The target is a DUF6197 family protein from Streptomyces. Its binding site is made largely of loops that present hydrophobic side chains and open backbone, with an acidic helix along one edge.

Target sequence: MTNHSTGDAIAEVFRRAAEVVQTNGLNQGGFCDISVPFFSGAAFAGGRPVCTVGAMRVAVGLSPIPVNWDEPLGDADPLSDAHPLVSEAVAFLSERVHSPIVDEDIVERVADWNDREGRTADEVAAELLSAAEAVAA

The starting design is a helical minibinder of 88 residues: SRALERFKKLVKEAKEVYSKSIDEAVEEFEGDPDKIAEALEGMAEELIELFGGSPDDVKGESGEAFRDMRDKHDEVMREVEEEIERRR

Here is the predicted structure of the unmutated complex.
């Protein structure tokens, strides 16, 4: 129990997410790159480019796309079906990235930072690895 | 919220791309209905994995988009399966 800290678990989410982004590529403007045909080799390998939040979802075995089947009047909350570690990871990262979005909109803050013109997969991976070190400290 | 708008945009784009992918698979494998059927089944498997289950129960505009994708898929698959039967 004492060796299974929340910080260590969140750090592992960040490390895995960095690997996902560097392997699949970064997507901007959406959770994953849906524009590739559905039967392409990339699609079958599960290797579509993802956004930062999508990468953290994949890191815990979820689809990069959030779906909430319990929302009768609207579309899914991106974190409603997420493992608690993803919600905590997104919150932690949201405080570290530069964004004009209000602090309470943690997904939007990370998405805004993800979508900045010129943002690269390597830059996102570096930030995720930096967050992993900080949260584990 | 921006997250909700991104999801709606993603579902709308998925509907358009899935529909085009069906048409492209039919064109790419024209004359080979077994390959068309295999492609459409792989596409459905990916769609289910991306969206986390059965789209039949999703409500609202997103649910309608999923059902539209399923309807076109099933119509084309039915035609392909009939052609396979005719060739036997």
């Amino acid at each position: 129990m004492t060796n299974h800290s929340t910080g260590d678990a969140i750090a592992e989410v960040f490390r895995r997410a960095a690997e996902v982004v560097q392997t699949n590529g970064l997507n901007q403007g959406g959770f994953c790159d849906i524009s590739v045909p559905f039967f392409s080799g990339a699609a079958f390998a599960g290797g579509r480019p993802v956004c930062t939040v999508g990468a953290m979802r994949v890191a815990v075995g979820l689809s990069p796309i959030p779906v909430n089947w319990d929302e009768p009047l609207g579309d899914a909350d991106p974190l409603s079906d997420a493992h608690p570690l993803v919600s905590e990871a997104v919150a932690f990262l949201s405080e570290r990235v530069h964004s004009p979005i209000v602090d309470e909109d943690i997904v939007e803050r990370v998405a805004d930072w993800n979508d900045r013109e010129g943002r690269t997969a390597d830059e996102v991976a570096a930030e995720l690895l930096s967050a992993a070190e900080a949260v584990a400290a | 919220s921006r997250a909700l708008e991104r999801f709606k945009k993603l579902v709308k784009e998925a509907k358009e791309v899935y529909s085009k992918s069906i048409d492209e698979a039919v064109e790419e494998f024209e004359g080979d209905p077994d390959k068309i059927a295999e492609a459409l089944e792989g596409m459905a498997e990916e769609l289910i994995e991306l969206f986390g289950g059965s789209p039949d129960d999703v409500k609202g505009e997103s649910g309608e988009a999923f059902r539209d994708m399923r309807d076109k898929h099933d119509e084309v698959m039915r035609e392909v399966e009939e052609e396979i039967e005719r060739r036997r």

All structures and binding effects described here are computed predictions, and none has been measured.

In the starting model, binder helices 1 and 2 cover target I34, F38, F39, I65 and V67, and the loop after helix 2 reaches target W69. Each variant is built on and compared with the best design so far, called the template. Changes are always in the binder.

The first variant combines M43V and E46I in helix 2. M43 rests against target F38 and F39, while E46 touches target F38 and A43 and forms a salt bridge with R48. The predicted verdict is a severely impaired binder. No reliable placement on the target emerges, possibly because the pair removes a charge partner for R48 and puts β-branched residues, which helices disfavor, beside F38.

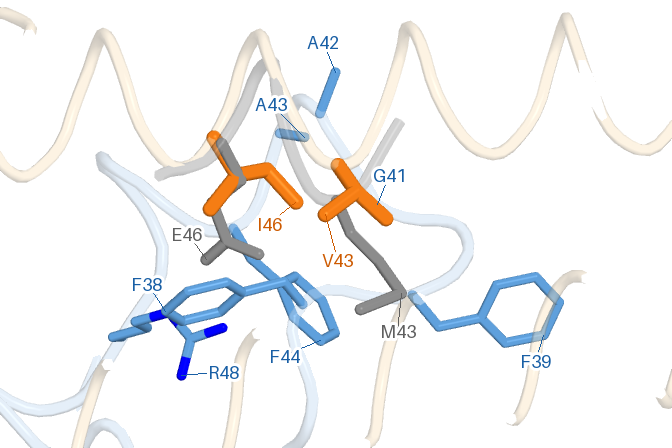
Binder changes E46I and M43V, with old side chains in gray and new ones in orange, are shown near target F38, F39 and R48 in blue. Only one of the repeated predictions is pictured each time, with dashes for its possible hydrogen bonds; the text counts only contacts that most of the models share.

F7W and L50W enlarge two hydrophobic residues. F7, in helix 1, contacts target I65 and V67; L50, in helix 2, lies among target F38, R48, P64 and I65. Predicted binding trails that of the template by a wide margin. The bound arrangement becomes uncertain, suggesting that at least one site lacks room for an indole ring.

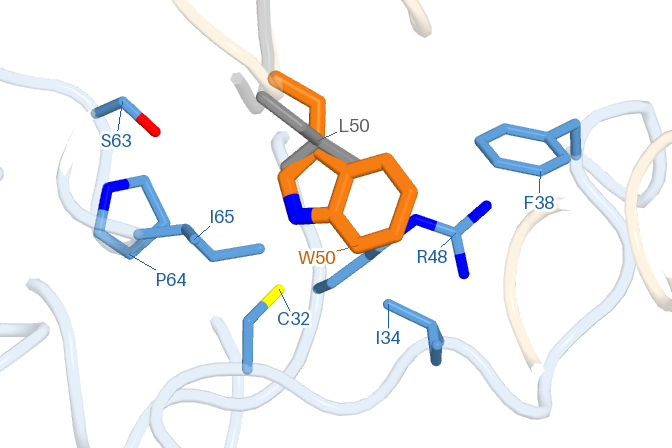
L50W is shown with target F38, R48, P64 and I65.

The next variant carries R6Y and E49A. R6, in helix 1, forms a salt bridge with target E108, and E49, in helix 2, only grazes target S63. Together the changes strengthen modelled binding, and this variant becomes the template. Y6 lies against target G29, G30, F31 and A111 and hydrogen-bonds to D115, while binder R2 gains contacts with target A111 and D112. A49 remains peripheral. A flat ring against the glycine-rich loop is a likely source of the gain, although neither change is tested alone.

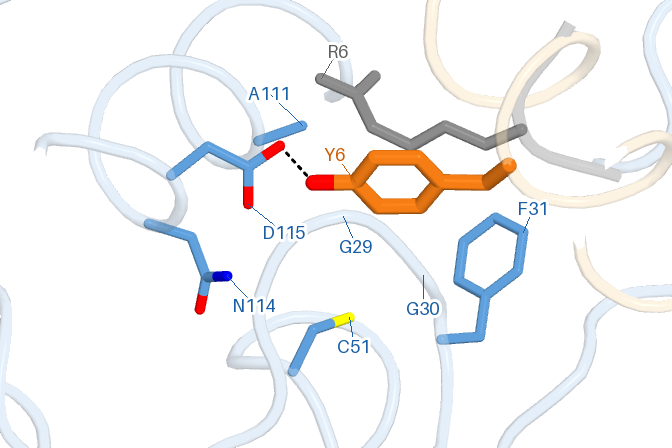
R6Y is shown with target G29, G30, F31, A111 and D115.

V17W and E28M both alter helix 1, where V17 meets target S35 and F38 and E28 meets target F39. Introducing them sharply lowers predicted affinity. The model yields no dependable complex; tryptophan may be too large for the close approach at position 17.

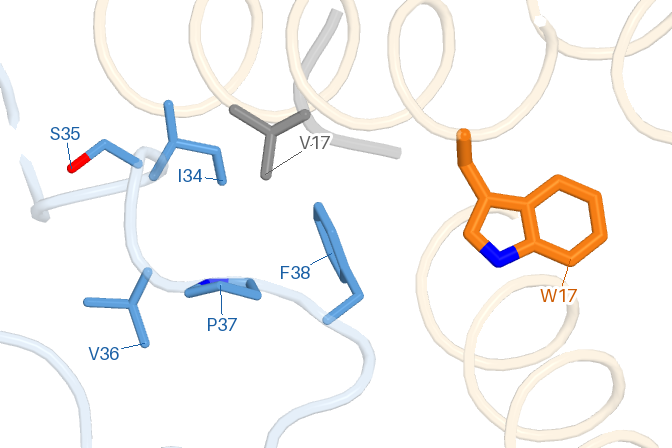
V17W, overlaid on the earlier design's pose, is shown with target I34, S35 and F38.

E13T replaces a helix 1 residue touching target I34, and P55M a loop residue at the fringe of target W69. For this pair, computed binding is about steady, and the template is retained. T13 keeps I34 and adds target S35, whereas M55 has no lasting contact. Binder F51 and V58 lose target W69 as binder L4 gains it, so the shifts may roughly cancel.

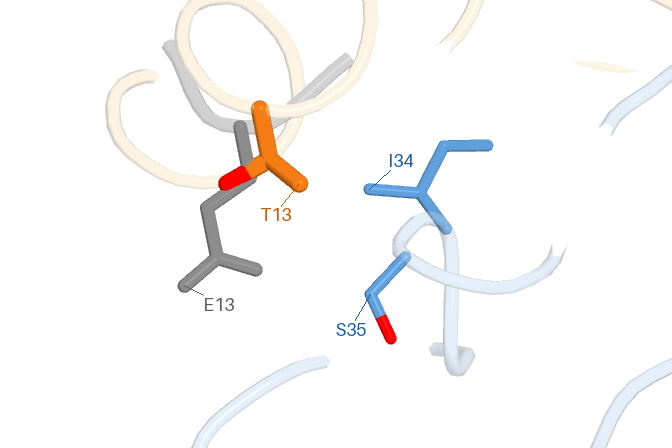
E13T is shown with target I34 and S35.

E13Q is paired with E46R. E13 adjoins target I34, and E46 contacts target F38 and pairs with R48. These changes are expected to weaken the complex. Q13 still touches I34, but R46 exchanges its former partners for target S40. Losing the salt bridge and placing a positive charge near R48 plausibly accounts for the decline.

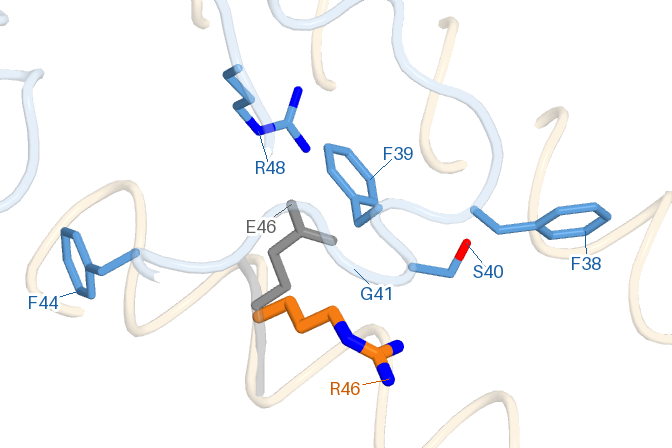
E46R is shown with target F38, S40 and R48.

L4Q and V17I fall in helix 1, where L4 brushes target L73 and A76 and V17 sits against target S35 and F38. The prediction is an impaired binder. Q4 hydrogen-bonds to the backbone of target G74, and I17 keeps the partners of valine. However, binder F7 loses target V67 and binder F51 loses its backbone hydrogen bond to target W69, which may reflect a small displacement of the binder.

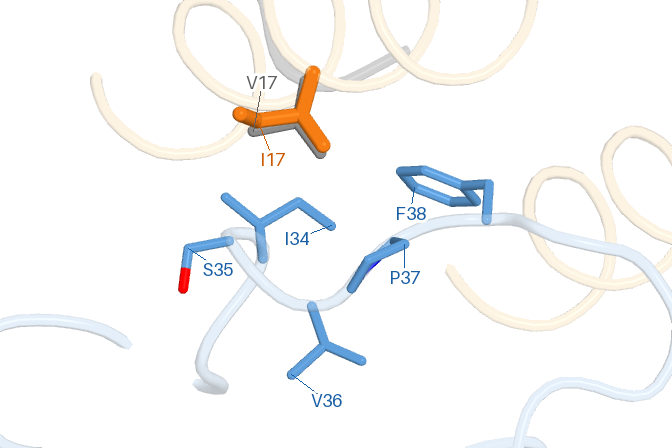
V17I is shown with target S35 and F38.

Y6H and L50N follow. Y6 bridges the target's G29–F31 loop and D115, and L50 contacts target F38, R48 and P64. Modelled binding falls behind that of the template. H6 hydrogen-bonds to the F31 backbone but no longer reaches target A111 or D115, and N50 retains only R48. Both the shorter ring and the polar amide in a largely hydrophobic spot probably contribute.

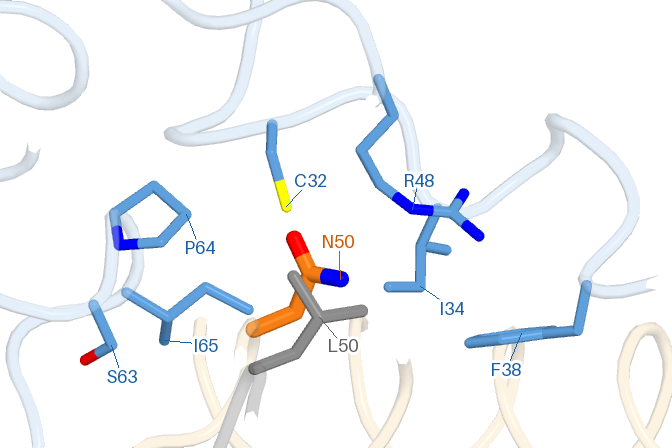
L50N is shown with target F38, R48 and P64.

G42K and L50F are both in helix 2. G42 has no consistent target contact, while L50 sits among target F38, R48 and P64. The pair greatly weakens predicted binding, and no trustworthy docking results. As with L50W, an aromatic ring may crowd position 50, though an effect of the lysine cannot be excluded.

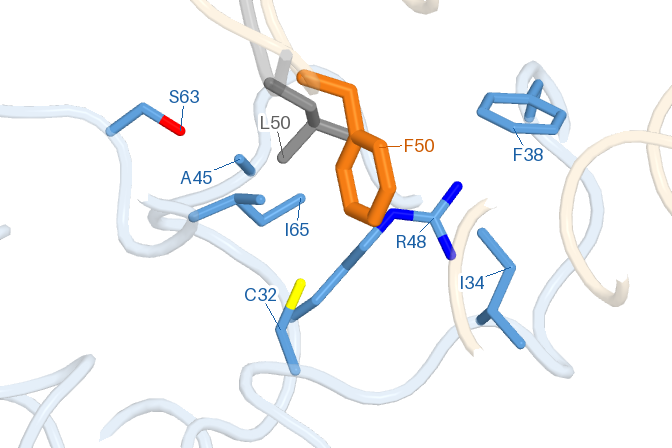
L50F is shown with target I34, F38, R48 and I65.

F7V and A14Y redistribute bulk along helix 1. F7 touches target I65, V67 and W69, and A14 faces target I34. Introducing them reduces computed affinity substantially. The binder's position is unresolved, but valine would plausibly leave the hydrophobic patch underfilled, while tyrosine could collide with I34.

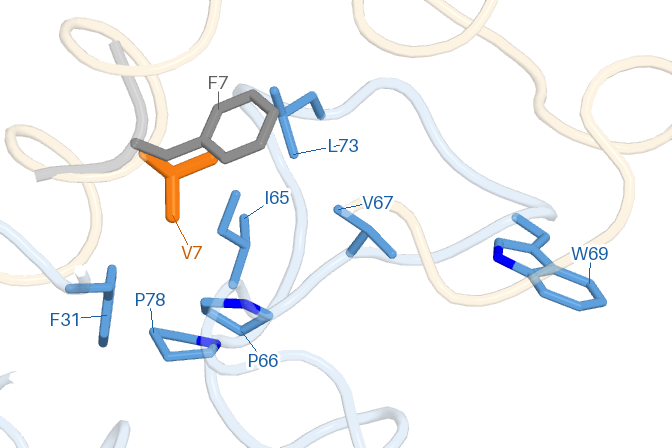
F7V is shown with target I65, V67 and W69.

F29V and F51M each replace a phenylalanine. F29, in helix 1, contacts target F39; F51, in helix 2, contacts target I34 and I65 and makes a backbone hydrogen bond to W69. For this variant, predicted binding is much lower. With no well-defined complex to inspect, the loss of aromatic packing is only a tentative explanation.

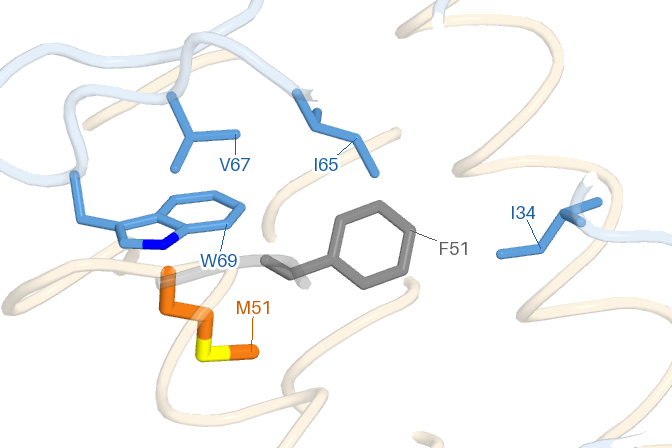
F51M, overlaid on the earlier design's pose, is shown with target I34, I65, V67 and W69.

A14P alters the helix 1 residue facing target I34, and V58A a loop residue resting on target W69. The complex is expected to be weaker. Both new residues keep those partners, yet binder R2 loses its salt bridge with target E108 and binder F7 loses target I65, despite some new contacts near the N-terminus. Proline lacks a backbone NH and may distort the helix.

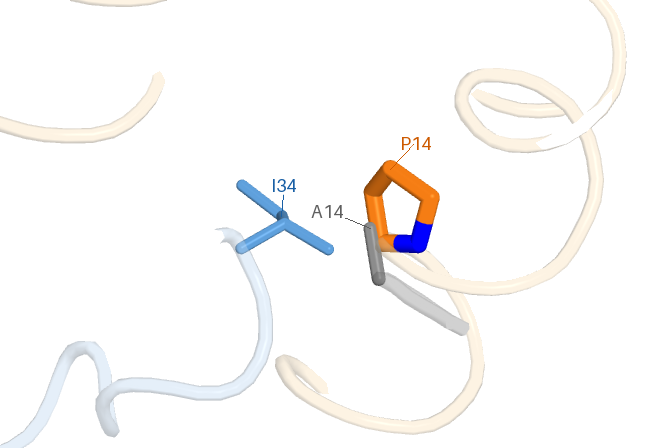
A14P is shown with target I34.

V17I returns, now with F51V. V17 lies against target S35 and F38, and F51 against target I34 and I65. The computed verdict is a heavily impaired binder. I17 adds I34, but V51 only skims target S63 and V67, and neighboring binder L50 loses target R48 and P64. The drop exceeds that of the earlier V17I variant, which suggests that position 51 needs more reach than valine offers.

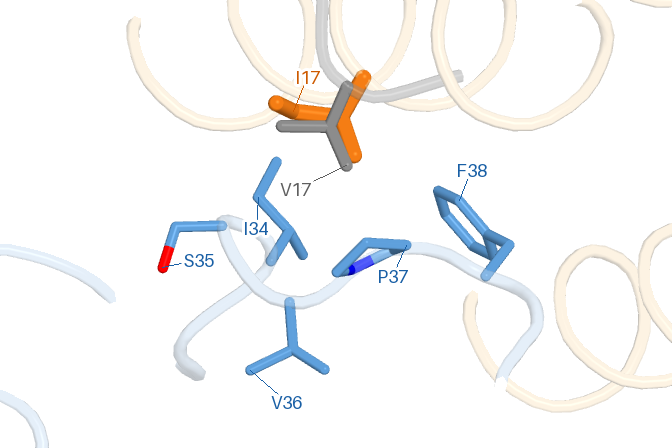
V17I is shown with target I34, S35 and F38.

L10D and A39R add charges to the interface. L10, in helix 1, contacts target F31, I34 and I65, and A39, in helix 2, touches target F39. Predicted binding far surpasses that of the template, and this variant takes its place. D10 hydrogen-bonds to the backbone of target F31 and C32 while touching G30 and I65. R39 stays against F39, and binder E46 gains a hydrogen bond to that residue's backbone. The aspartate probably satisfies loop NH groups that leucine could only cover, although its contribution cannot be separated from that of R39.

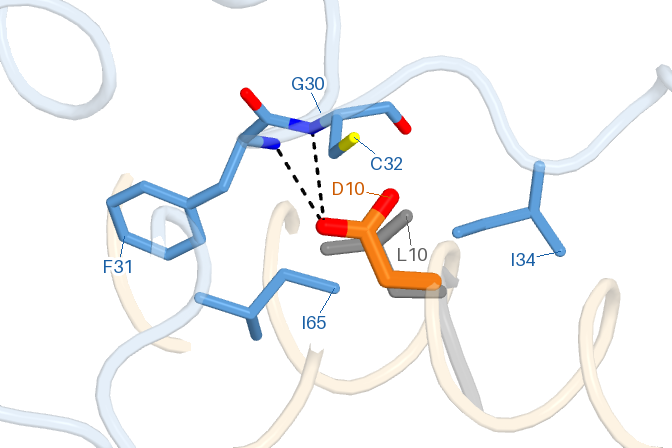
L10D is shown with target G30, F31, C32 and I65.

A49Q and L50I are adjacent in helix 2. A49 lightly contacts target A45, S63 and P64; L50 meets target F38, A45 and R48 and shares a backbone hydrogen bond with I65. Introducing both keeps modelled affinity about level, so the template stands. Q49 bonds to the backbone of target F44, and I50 preserves the I65 bond while touching target I34 and R48. An aliphatic residue of leucine's size appears to fit here.

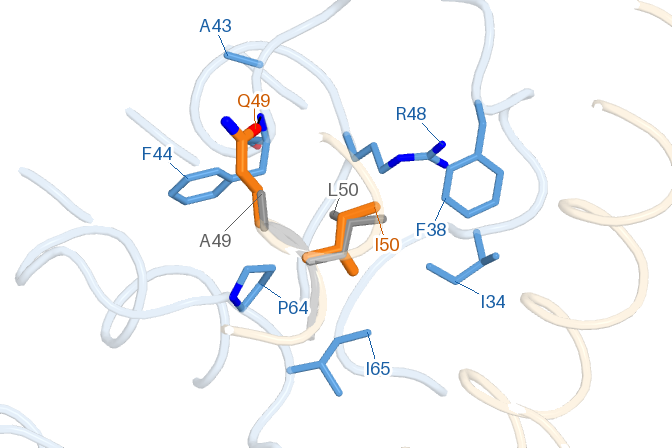
L50I and A49Q are shown with target I34, F44, R48 and I65.

Y6W is combined with P55M. Y6 contacts target G29–F31, C51 and A111 and hydrogen-bonds to D115, while P55 now rests on target W69. Predicted binding holds roughly steady, and the changes are not adopted. W6 covers the same surface plus target N114 but lacks the hydrogen bond, and M55 merely brushes target V67. Broad aromatic coverage may thus matter more than the tyrosine hydroxyl.

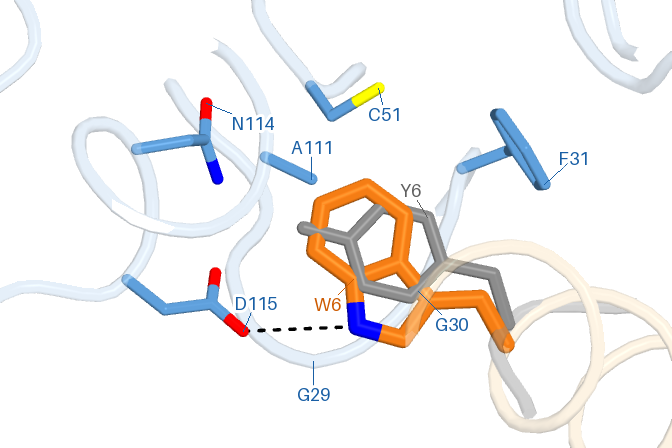
Y6W is shown with target G30, F31, C51, N114 and D115.

Y6R and E38R introduce arginines. Y6 spans the surface from target G29 to D115, whereas E38, in helix 2, has no stable target partner. The pair is expected to weaken the complex greatly. R6 keeps only target G29 and G30, R38 remains out of contact, and binder R2 loses its hold on target A111 and D115. The likely cause is removal of the ring at position 6, which also seems to help seat R2.

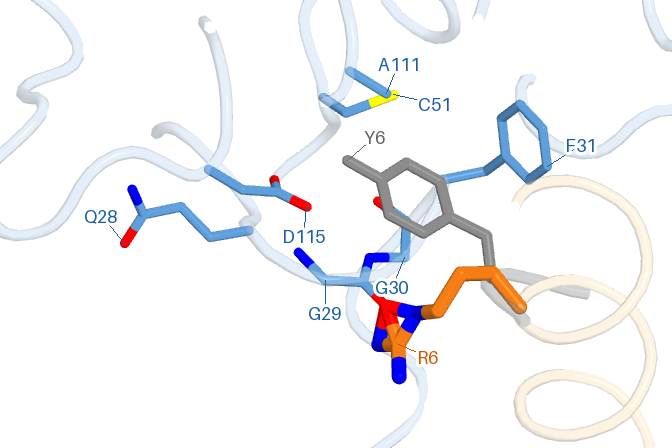
Y6R is shown with target G29, G30, F31, A111 and D115.

The best design overall carries R6Y, L10D, A39R and E49A. It is predicted to bind far better than the starting design, and its interface is modelled with confidence.

Final sequence: SRALEYFKKDVKEAKEVYSKSIDEAVEEFEGDPDKIAERLEGMAEELIALFGGSPDDVKGESGEAFRDMRDKHDEVMREVEEEIERRR

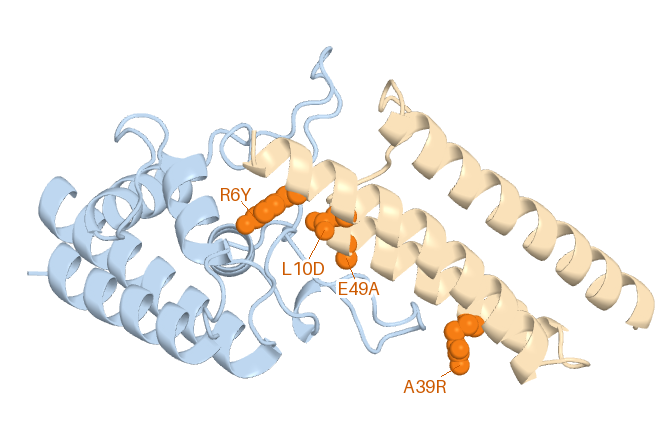
The whole final complex is shown with the target in pale blue, the binder in pale orange and side chains that differ from the start as orange spheres.

The predictions favor a binder that combines hydrophobic coverage with hydrogen bonds to the target's loop backbone, though paired changes make each positional preference an inference. On helix 1, they favor tyrosine or tryptophan at position 6, between target G29–F31 and the acidic helix that binder R2 also engages. They favor aspartate at position 10, facing the backbone of target F31 and C32, together with arginine at position 39 beside target F39. Phenylalanines at 7 and 51 cover target I65 and V67. Binder V17, Y18, M43 and L47 surround target F38, joined by glutamate at 46 opposite target R48, with leucine or isoleucine nearby at 50. Positions 13, 49 and 55 appear more tolerant.

The predictions disfavor variants with aromatic residues or asparagine at 50, side chains larger than valine at 17, or tyrosine or proline at 14. They also disfavor those that replace F7, F51 or E46, or that put histidine or arginine at position 6.